Scientist: How does a binder grip a surface crowded with lysines? This helical site on osmotically inducible protein C from Listeria has many, each with a positive tip on a flexible hydrocarbon stem, and only a few nonpolar residues between them.

The target sequence is: MHLAKQGDTIELFHEDGNWKLKKETGFSPIQMTVAAAAACSGYVYAKILKKKRIPYEKLEIEVDYTQNLDAAVHVIQSIDIHFELAIAAEHQEQAEKSLKLVKKGCPVVQSLNPEIQITEHVKFVSN

The starting minibinder, 64 residues long, is: PSAMDEVRALAREAMREVRALLRNGESPDDVIDDFRVLGEIIAEQDGDPDALALVARTVRRLRQ

Predicted starting complex, target first:
């Protein structure tokens, strides 16, 4: 994995197009950290549902975060992960109850500072 | 302390949370399934599922 400063922007090199790690032209390092937590949580949730034999479709993720503006370094304070997926009504209660397993199986979330408040939510949508 | 002693210690600590869940009405079968699923995910990530597997076996025995 290779990163280099290209003008005023640090870019993560990729053959299909570099990732600009700057808020104005891509995603900032903070945004990339939040996105990594959300994506890892999404992969784990999908795997939990598969292992519980809960069919699903249309997995989408909205993620919000806050920073502690009272600290000298504005660290991430909270990450709120909102899953949306289509699940049949008879499976929705089990899918919601399984949400508590997600962070326990997520290497990215488990690697973050435990002071960061990370929450997961699920909303069921129609096919 | 042996590797098995560490696994047993971790399982005992996890069982405190599990006993609270069971007292609050969580289904033993659901707890067993949750620990099975989480253990499988951790094993697929090259982690150590042994403490989770021991918890699932312990709950299975308590259900009887």

Colleague: It can pair acids with the tips and lay nonpolar side chains against the stems. All structures and binding effects here are computed, not measured.

The binder's second helix does most of the work. Its Asp30, Asp33, Asp34, Glu40 and Glu44 form salt bridges with target lysines. Its Val37 and Ile41 rest against target Ile48 and Lys51, and its Leu38 lies against target Lys104. Each variant is compared with the template, meaning the best design so far.

Scientist: Will D33L with E44I let the binder engage the target more strongly?

Colleague: Yes, more strongly in the prediction, and this becomes the template. Binder residue 33 trades a salt bridge with target Lys52 for packing against it. Residue 44 gives up bridges to target Lys47 and Lys51 and only grazes Lys51, while binder Glu17 loses its bridge to target Lys104. Leucine on the lysine stem may outweigh those losses, but neither substitution is tested alone.

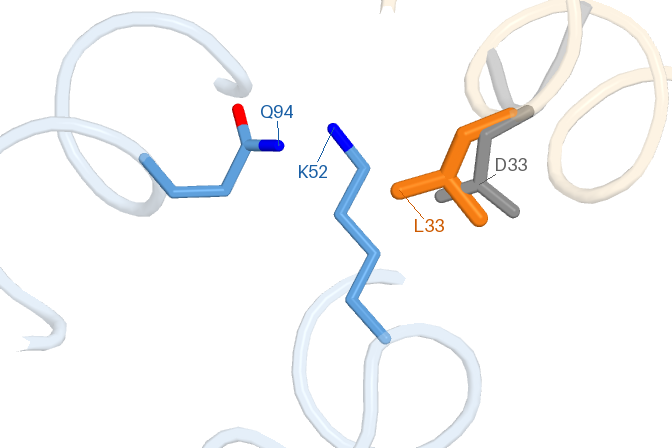
D33L near target Lys52 and Gln94, with the old side chain gray, the new one orange and target residues blue. Here and below, any dashes link polar atoms that lie close in one sampled model; some don't hold up in repeat predictions, and the text doesn't count them.

Scientist: How does L38Y compare with the template in affinity?

Colleague: It is predicted to fall far short. Binder Leu38 lies against target Lys104, whereas the tyrosine variant has no reliably modelled placement. A larger, rigid ring may not fit there.

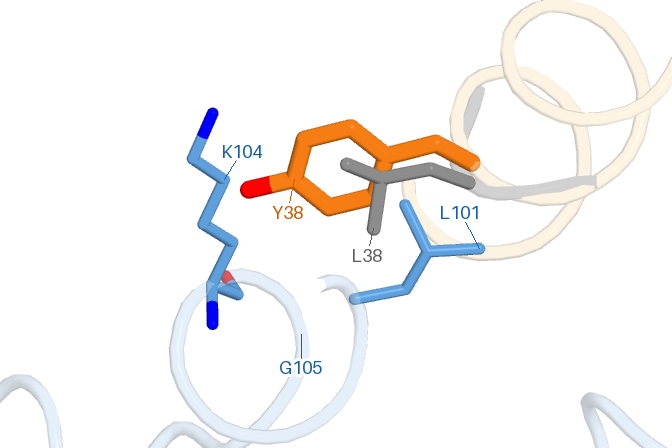
L38Y with target Leu101, Lys104 and Gly105.

Scientist: Does I41Y reduce affinity?

Colleague: Yes, predicted affinity drops sharply. Binder Ile41 nestles among target Lys47, Ile48 and Lys51, and with tyrosine the binding arrangement becomes uncertain. I infer that this patch suits a compact aliphatic side chain.

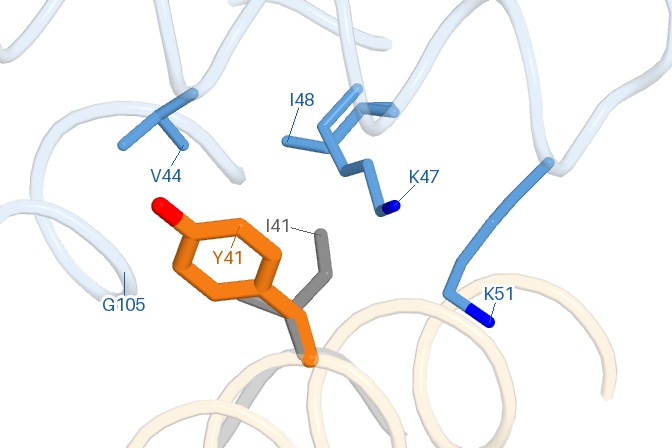
I41Y with target Val44, Lys47, Ile48, Lys51 and Gly105.

Scientist: Will D34W with R36D strengthen binding?

Colleague: No, binding is expected to be far weaker. Binder Asp34 bridges target Lys52 and Lys100 and touches Leu101, while binder Arg36 hydrogen-bonds to the backbone of target Lys51. The variant gives no dependable complex, and either substitution could be responsible.

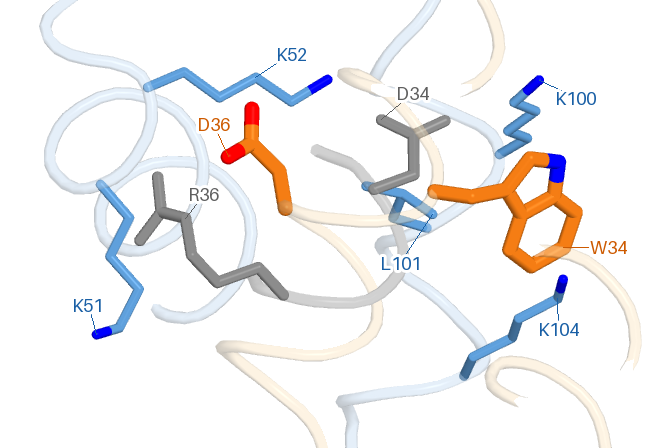
D34W and R36D laid onto the earlier design's pose, near target Lys51, Lys52, Lys100, Leu101 and Lys104.

Scientist: How does D34W alone compare with the template?

Colleague: It also falls far short in the prediction, again without a trustworthy placement, so this substitution is damaging by itself. Tryptophan adds bulk and removes a negative charge between two target lysines, and either could matter.

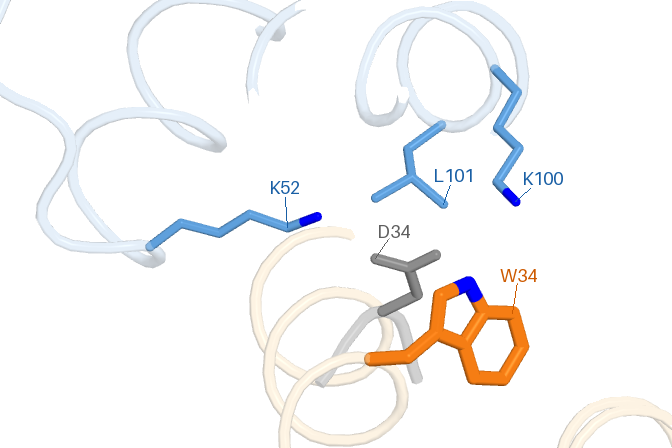
D34W laid onto the earlier design's pose, near target Lys52, Lys100 and Leu101.

Scientist: Does E6R, in the binder's first helix, reduce affinity?

Colleague: No, computed affinity increases, and Arg6 joins the template. The contacts don't explain it: neither residue touches the target steadily here, and binder Arg36 loses its hydrogen bond to the backbone of target Lys51.

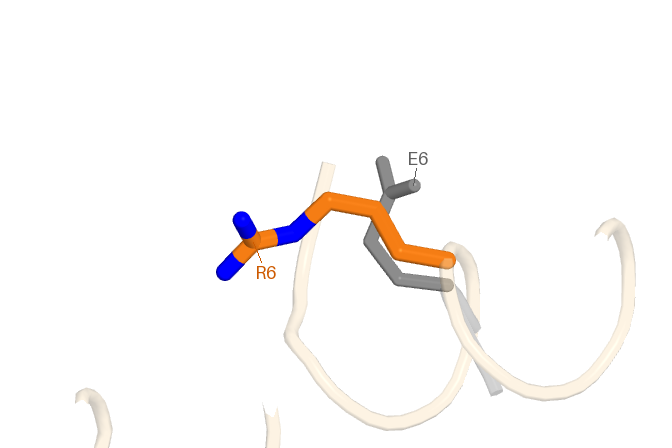
E6R, with no target residue close enough to be drawn.

Scientist: Will E40V give a stronger grip?

Colleague: No, a much weaker one is predicted. Binder Glu40 forms a salt bridge with target Lys51, whereas valine only leans on that lysine. The charge pair seems important, and a new bridge from binder Glu13 to target Lys104 does not make up the loss.

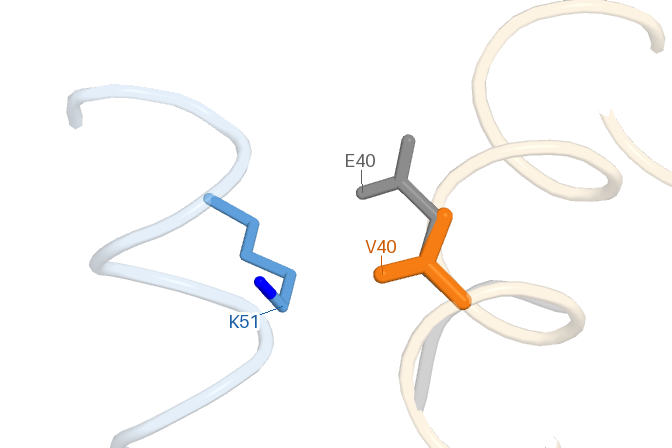
E40V beside target Lys51.

Scientist: Where does D34M stand against the template?

Colleague: Far below it in modelled affinity. Methionine cannot reproduce the salt bridges from binder Asp34 to target Lys52 and Lys100, and no clear binding arrangement emerges. Since a flexible side chain fares as poorly as tryptophan, the missing charge is a plausible common cause.

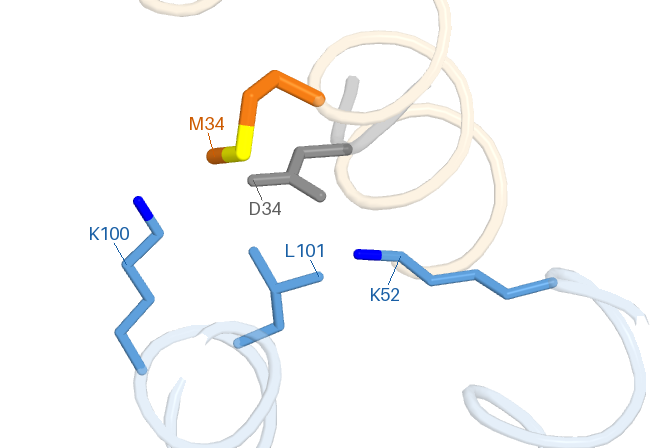
D34M laid onto the earlier design's pose, near target Lys52, Lys100 and Leu101.

Scientist: Do V37M and I42Y together lower affinity?

Colleague: Yes, the predicted decrease is large. In the template, binder Val37 fits against target Ile48, Lys51 and Lys52, while binder Ile42 just brushes target Lys104. Both replacements are bigger and may crowd the interface, but the variant cannot be placed reliably, and their effects cannot be separated.

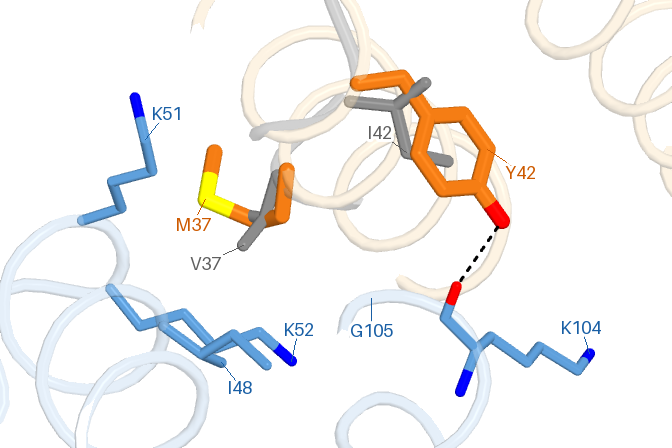
V37M and I42Y with target Ile48, Lys51, Lys52, Lys104 and Gly105.

Scientist: Will D30E with I44E make the binder hold more tightly?

Colleague: Yes, tighter binding is predicted, and both enter the template. Restoring binder Glu44 turns a glancing contact with target Lys51 into a salt bridge, and binder Glu40 gains packing against the same lysine. Binder Asp30 only skims target Gln94 and Lys97, and Glu30 skims just Lys97. The contacts around Lys51 offer a possible explanation, though neither substitution is isolated.

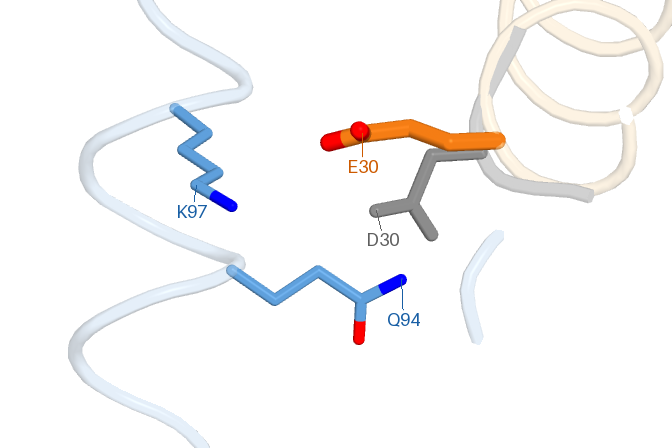
D30E near target Gln94 and Lys97.

Scientist: How does E30Q with D34S compare with this template?

Colleague: It is computed to bind far less well. Binder Gln30 gains a hydrogen bond to target Gln94. Binder Ser34 still touches target Leu101, but offers only a hydrogen bond to Lys52 in place of the bridges to Lys52 and Lys100. Serine is small, so this again suggests that charge matters at 34, although Gln30 may contribute.

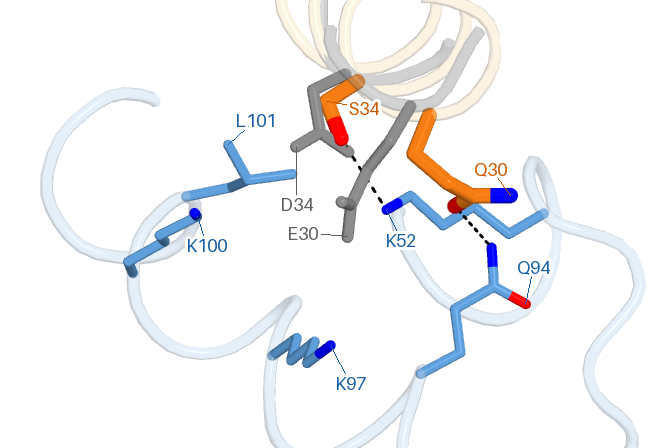
D34S and E30Q with target Lys52, Gln94, Lys97, Lys100 and Leu101.

Scientist: Does L38R with E44D cost affinity?

Colleague: Yes, a great deal in the prediction. Where binder Leu38 rests on target Lys104, arginine rests on Leu101 and brings its positive charge close to Lys104, which probably repels it. Binder Arg6, which in this template hydrogen-bonds to the backbone of target Lys104, loses that bond. Binder Gln45 loses both its hydrogen bond to the backbone of target Gly105 and its packing against Pro107. Binder Asp44 keeps the bridge to target Lys51, so I suspect the arginine more.

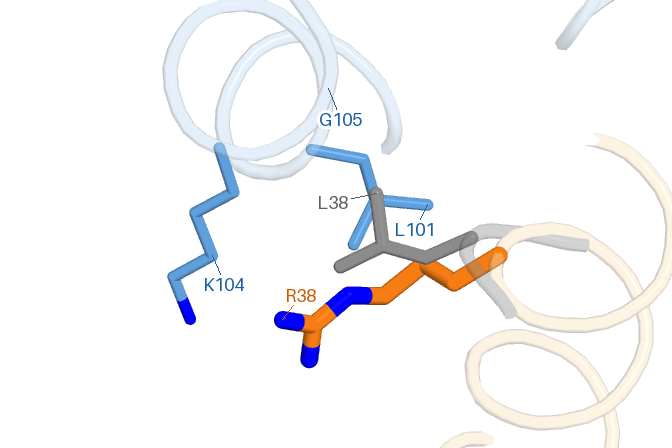
L38R with target Leu101, Lys104 and Gly105.

Scientist: Will D34I with V37W engage the target more strongly?

Colleague: No, far less strongly, as modelled, and without a convincing placement. Isoleucine removes the binder's acid between target Lys52 and Lys100, while tryptophan puts a large ring where valine fits against target Ile48, Lys51 and Lys52. Either could disrupt the interface.

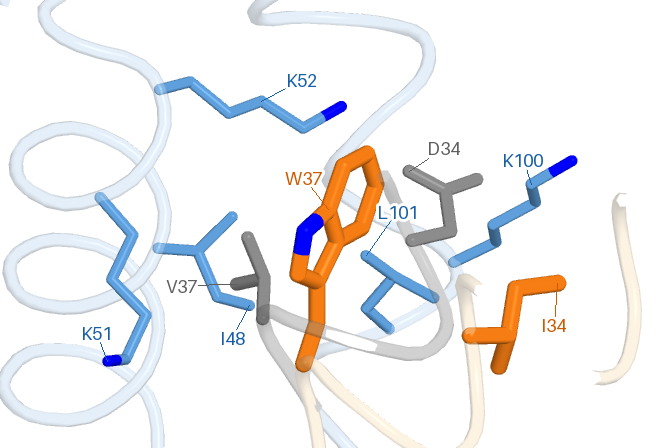
V37W and D34I with target Ile48, Lys51, Lys52, Lys100 and Leu101.

Scientist: How does V37D with I41W fare against the template?

Colleague: Its predicted affinity is much lower. Binder Asp37 touches target Lys51 and gains a bridge to Lys52. Binder Trp41 lies against target Val44, Lys47 and Gly105, hydrogen-bonding to that glycine's backbone. However, neither position now covers target Ile48. Binder Leu33 and Glu40 also lose their packing on lysines, and binder Gln45 loses its hydrogen bond. The new contacts seem a poor exchange for the original fit.

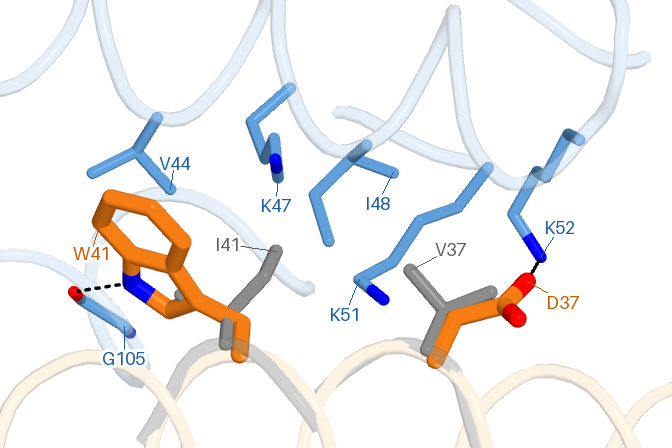
I41W and V37D with target Val44, Lys47, Ile48, Lys51, Lys52 and Gly105.

Scientist: Does I41Y with E44D weaken binding?

Colleague: Yes, it is expected to weaken greatly. Binder Tyr41 meets target Val44, Lys47 and Gly105 but lacks isoleucine's contacts with Ile48 and Lys51. Binder Asp44 retains the bridge to target Lys51. Since I41Y alone also fares badly, the ring is the likelier cause.

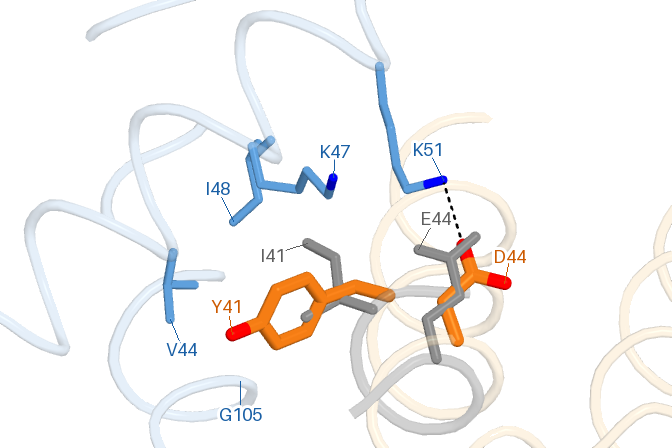
I41Y and E44D with target Val44, Lys47, Ile48, Lys51 and Gly105.

Scientist: Will D5E with E40D tighten binding?

Colleague: No, predicted binding is weaker. Binder residue 5, in the first helix, has no lasting target contact either way. Binder Glu40 both lies along target Lys51 and pairs with its charge, whereas aspartate, one carbon shorter, hardly reaches it. Together with E40V, this suggests that position 40 needs both length and charge, though D5E is not tested separately.

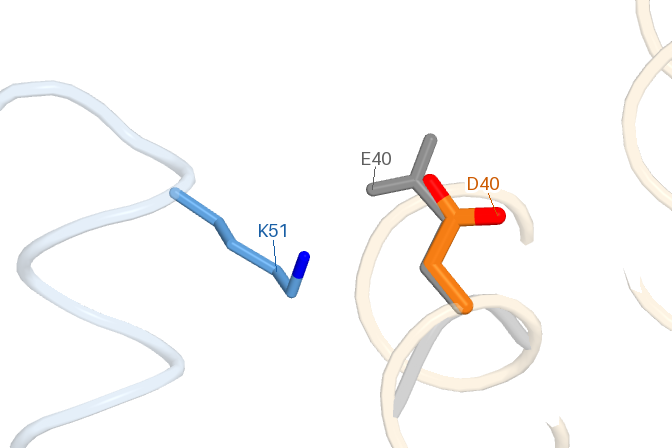
E40D beside target Lys51.

Scientist: How does R6E with R36K compare with the template?

Colleague: It is predicted to fall far short. In this template, binder Arg6 and Arg36 hydrogen-bond to the backbones of target Lys104 and Lys51, respectively, and neither replacement keeps a steady contact. Glutamate's side chain cannot donate such a bond, and lysine lacks arginine's reach and broad donor group. Either loss may matter.

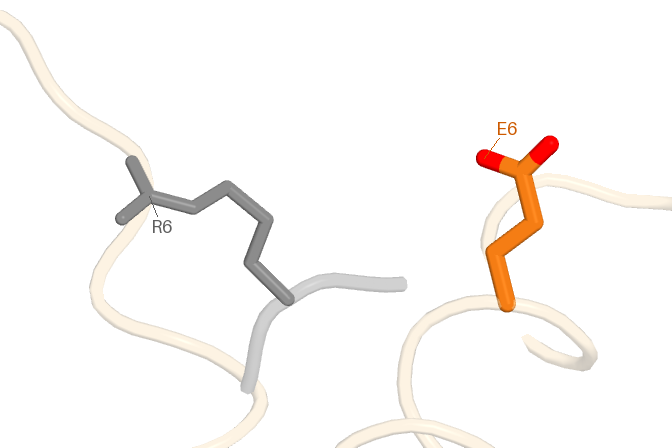
R6E, with the old binder laid onto the new pose and no target residue close enough to be drawn.

Scientist: Which design ranks best overall?

Colleague: The one carrying E6R, D30E and D33L, with position 44 back at glutamate. It is predicted to bind far better than the start, and its interface is modelled with confidence.

Its sequence is: PSAMDRVRALAREAMREVRALLRNGESPDEVILDFRVLGEIIAEQDGDPDALALVARTVRRLRQ

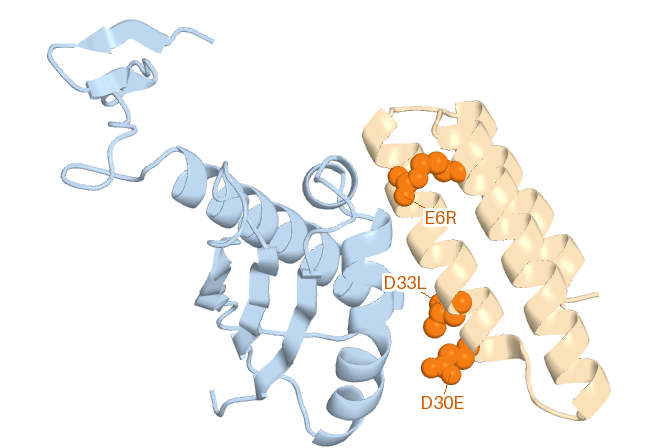
The whole final complex, with the target pale blue, the binder pale orange and side chains that differ from the start as orange spheres.

Scientist: What does this target want from a binder?

Colleague: The predictions favor a helix with compact nonpolar side chains flanked by well-placed acids. Binder Val37 and Ile41 cover target Ile48 and nearby lysine stems, while binder Leu33 and Leu38 lie against target Lys52 and Lys104. Among the binder's acids, Asp34 sits between target Lys52 and Lys100, and Glu40 and Glu44 reach target Lys51. The binder's Arg6, Arg36 and Gln45 add hydrogen bonds to the target backbone, so positive charge has a place even against this lysine-rich site.

The predictions argue against removing the charge at binder positions 34 or 40, and against aromatic rings at 38 or 41. Less certainly, because the evidence comes from paired substitutions, they also disfavor a larger or charged residue at 37, a positive one at 38, a shorter acid at 40, and replacing the arginines at 6 and 36 together.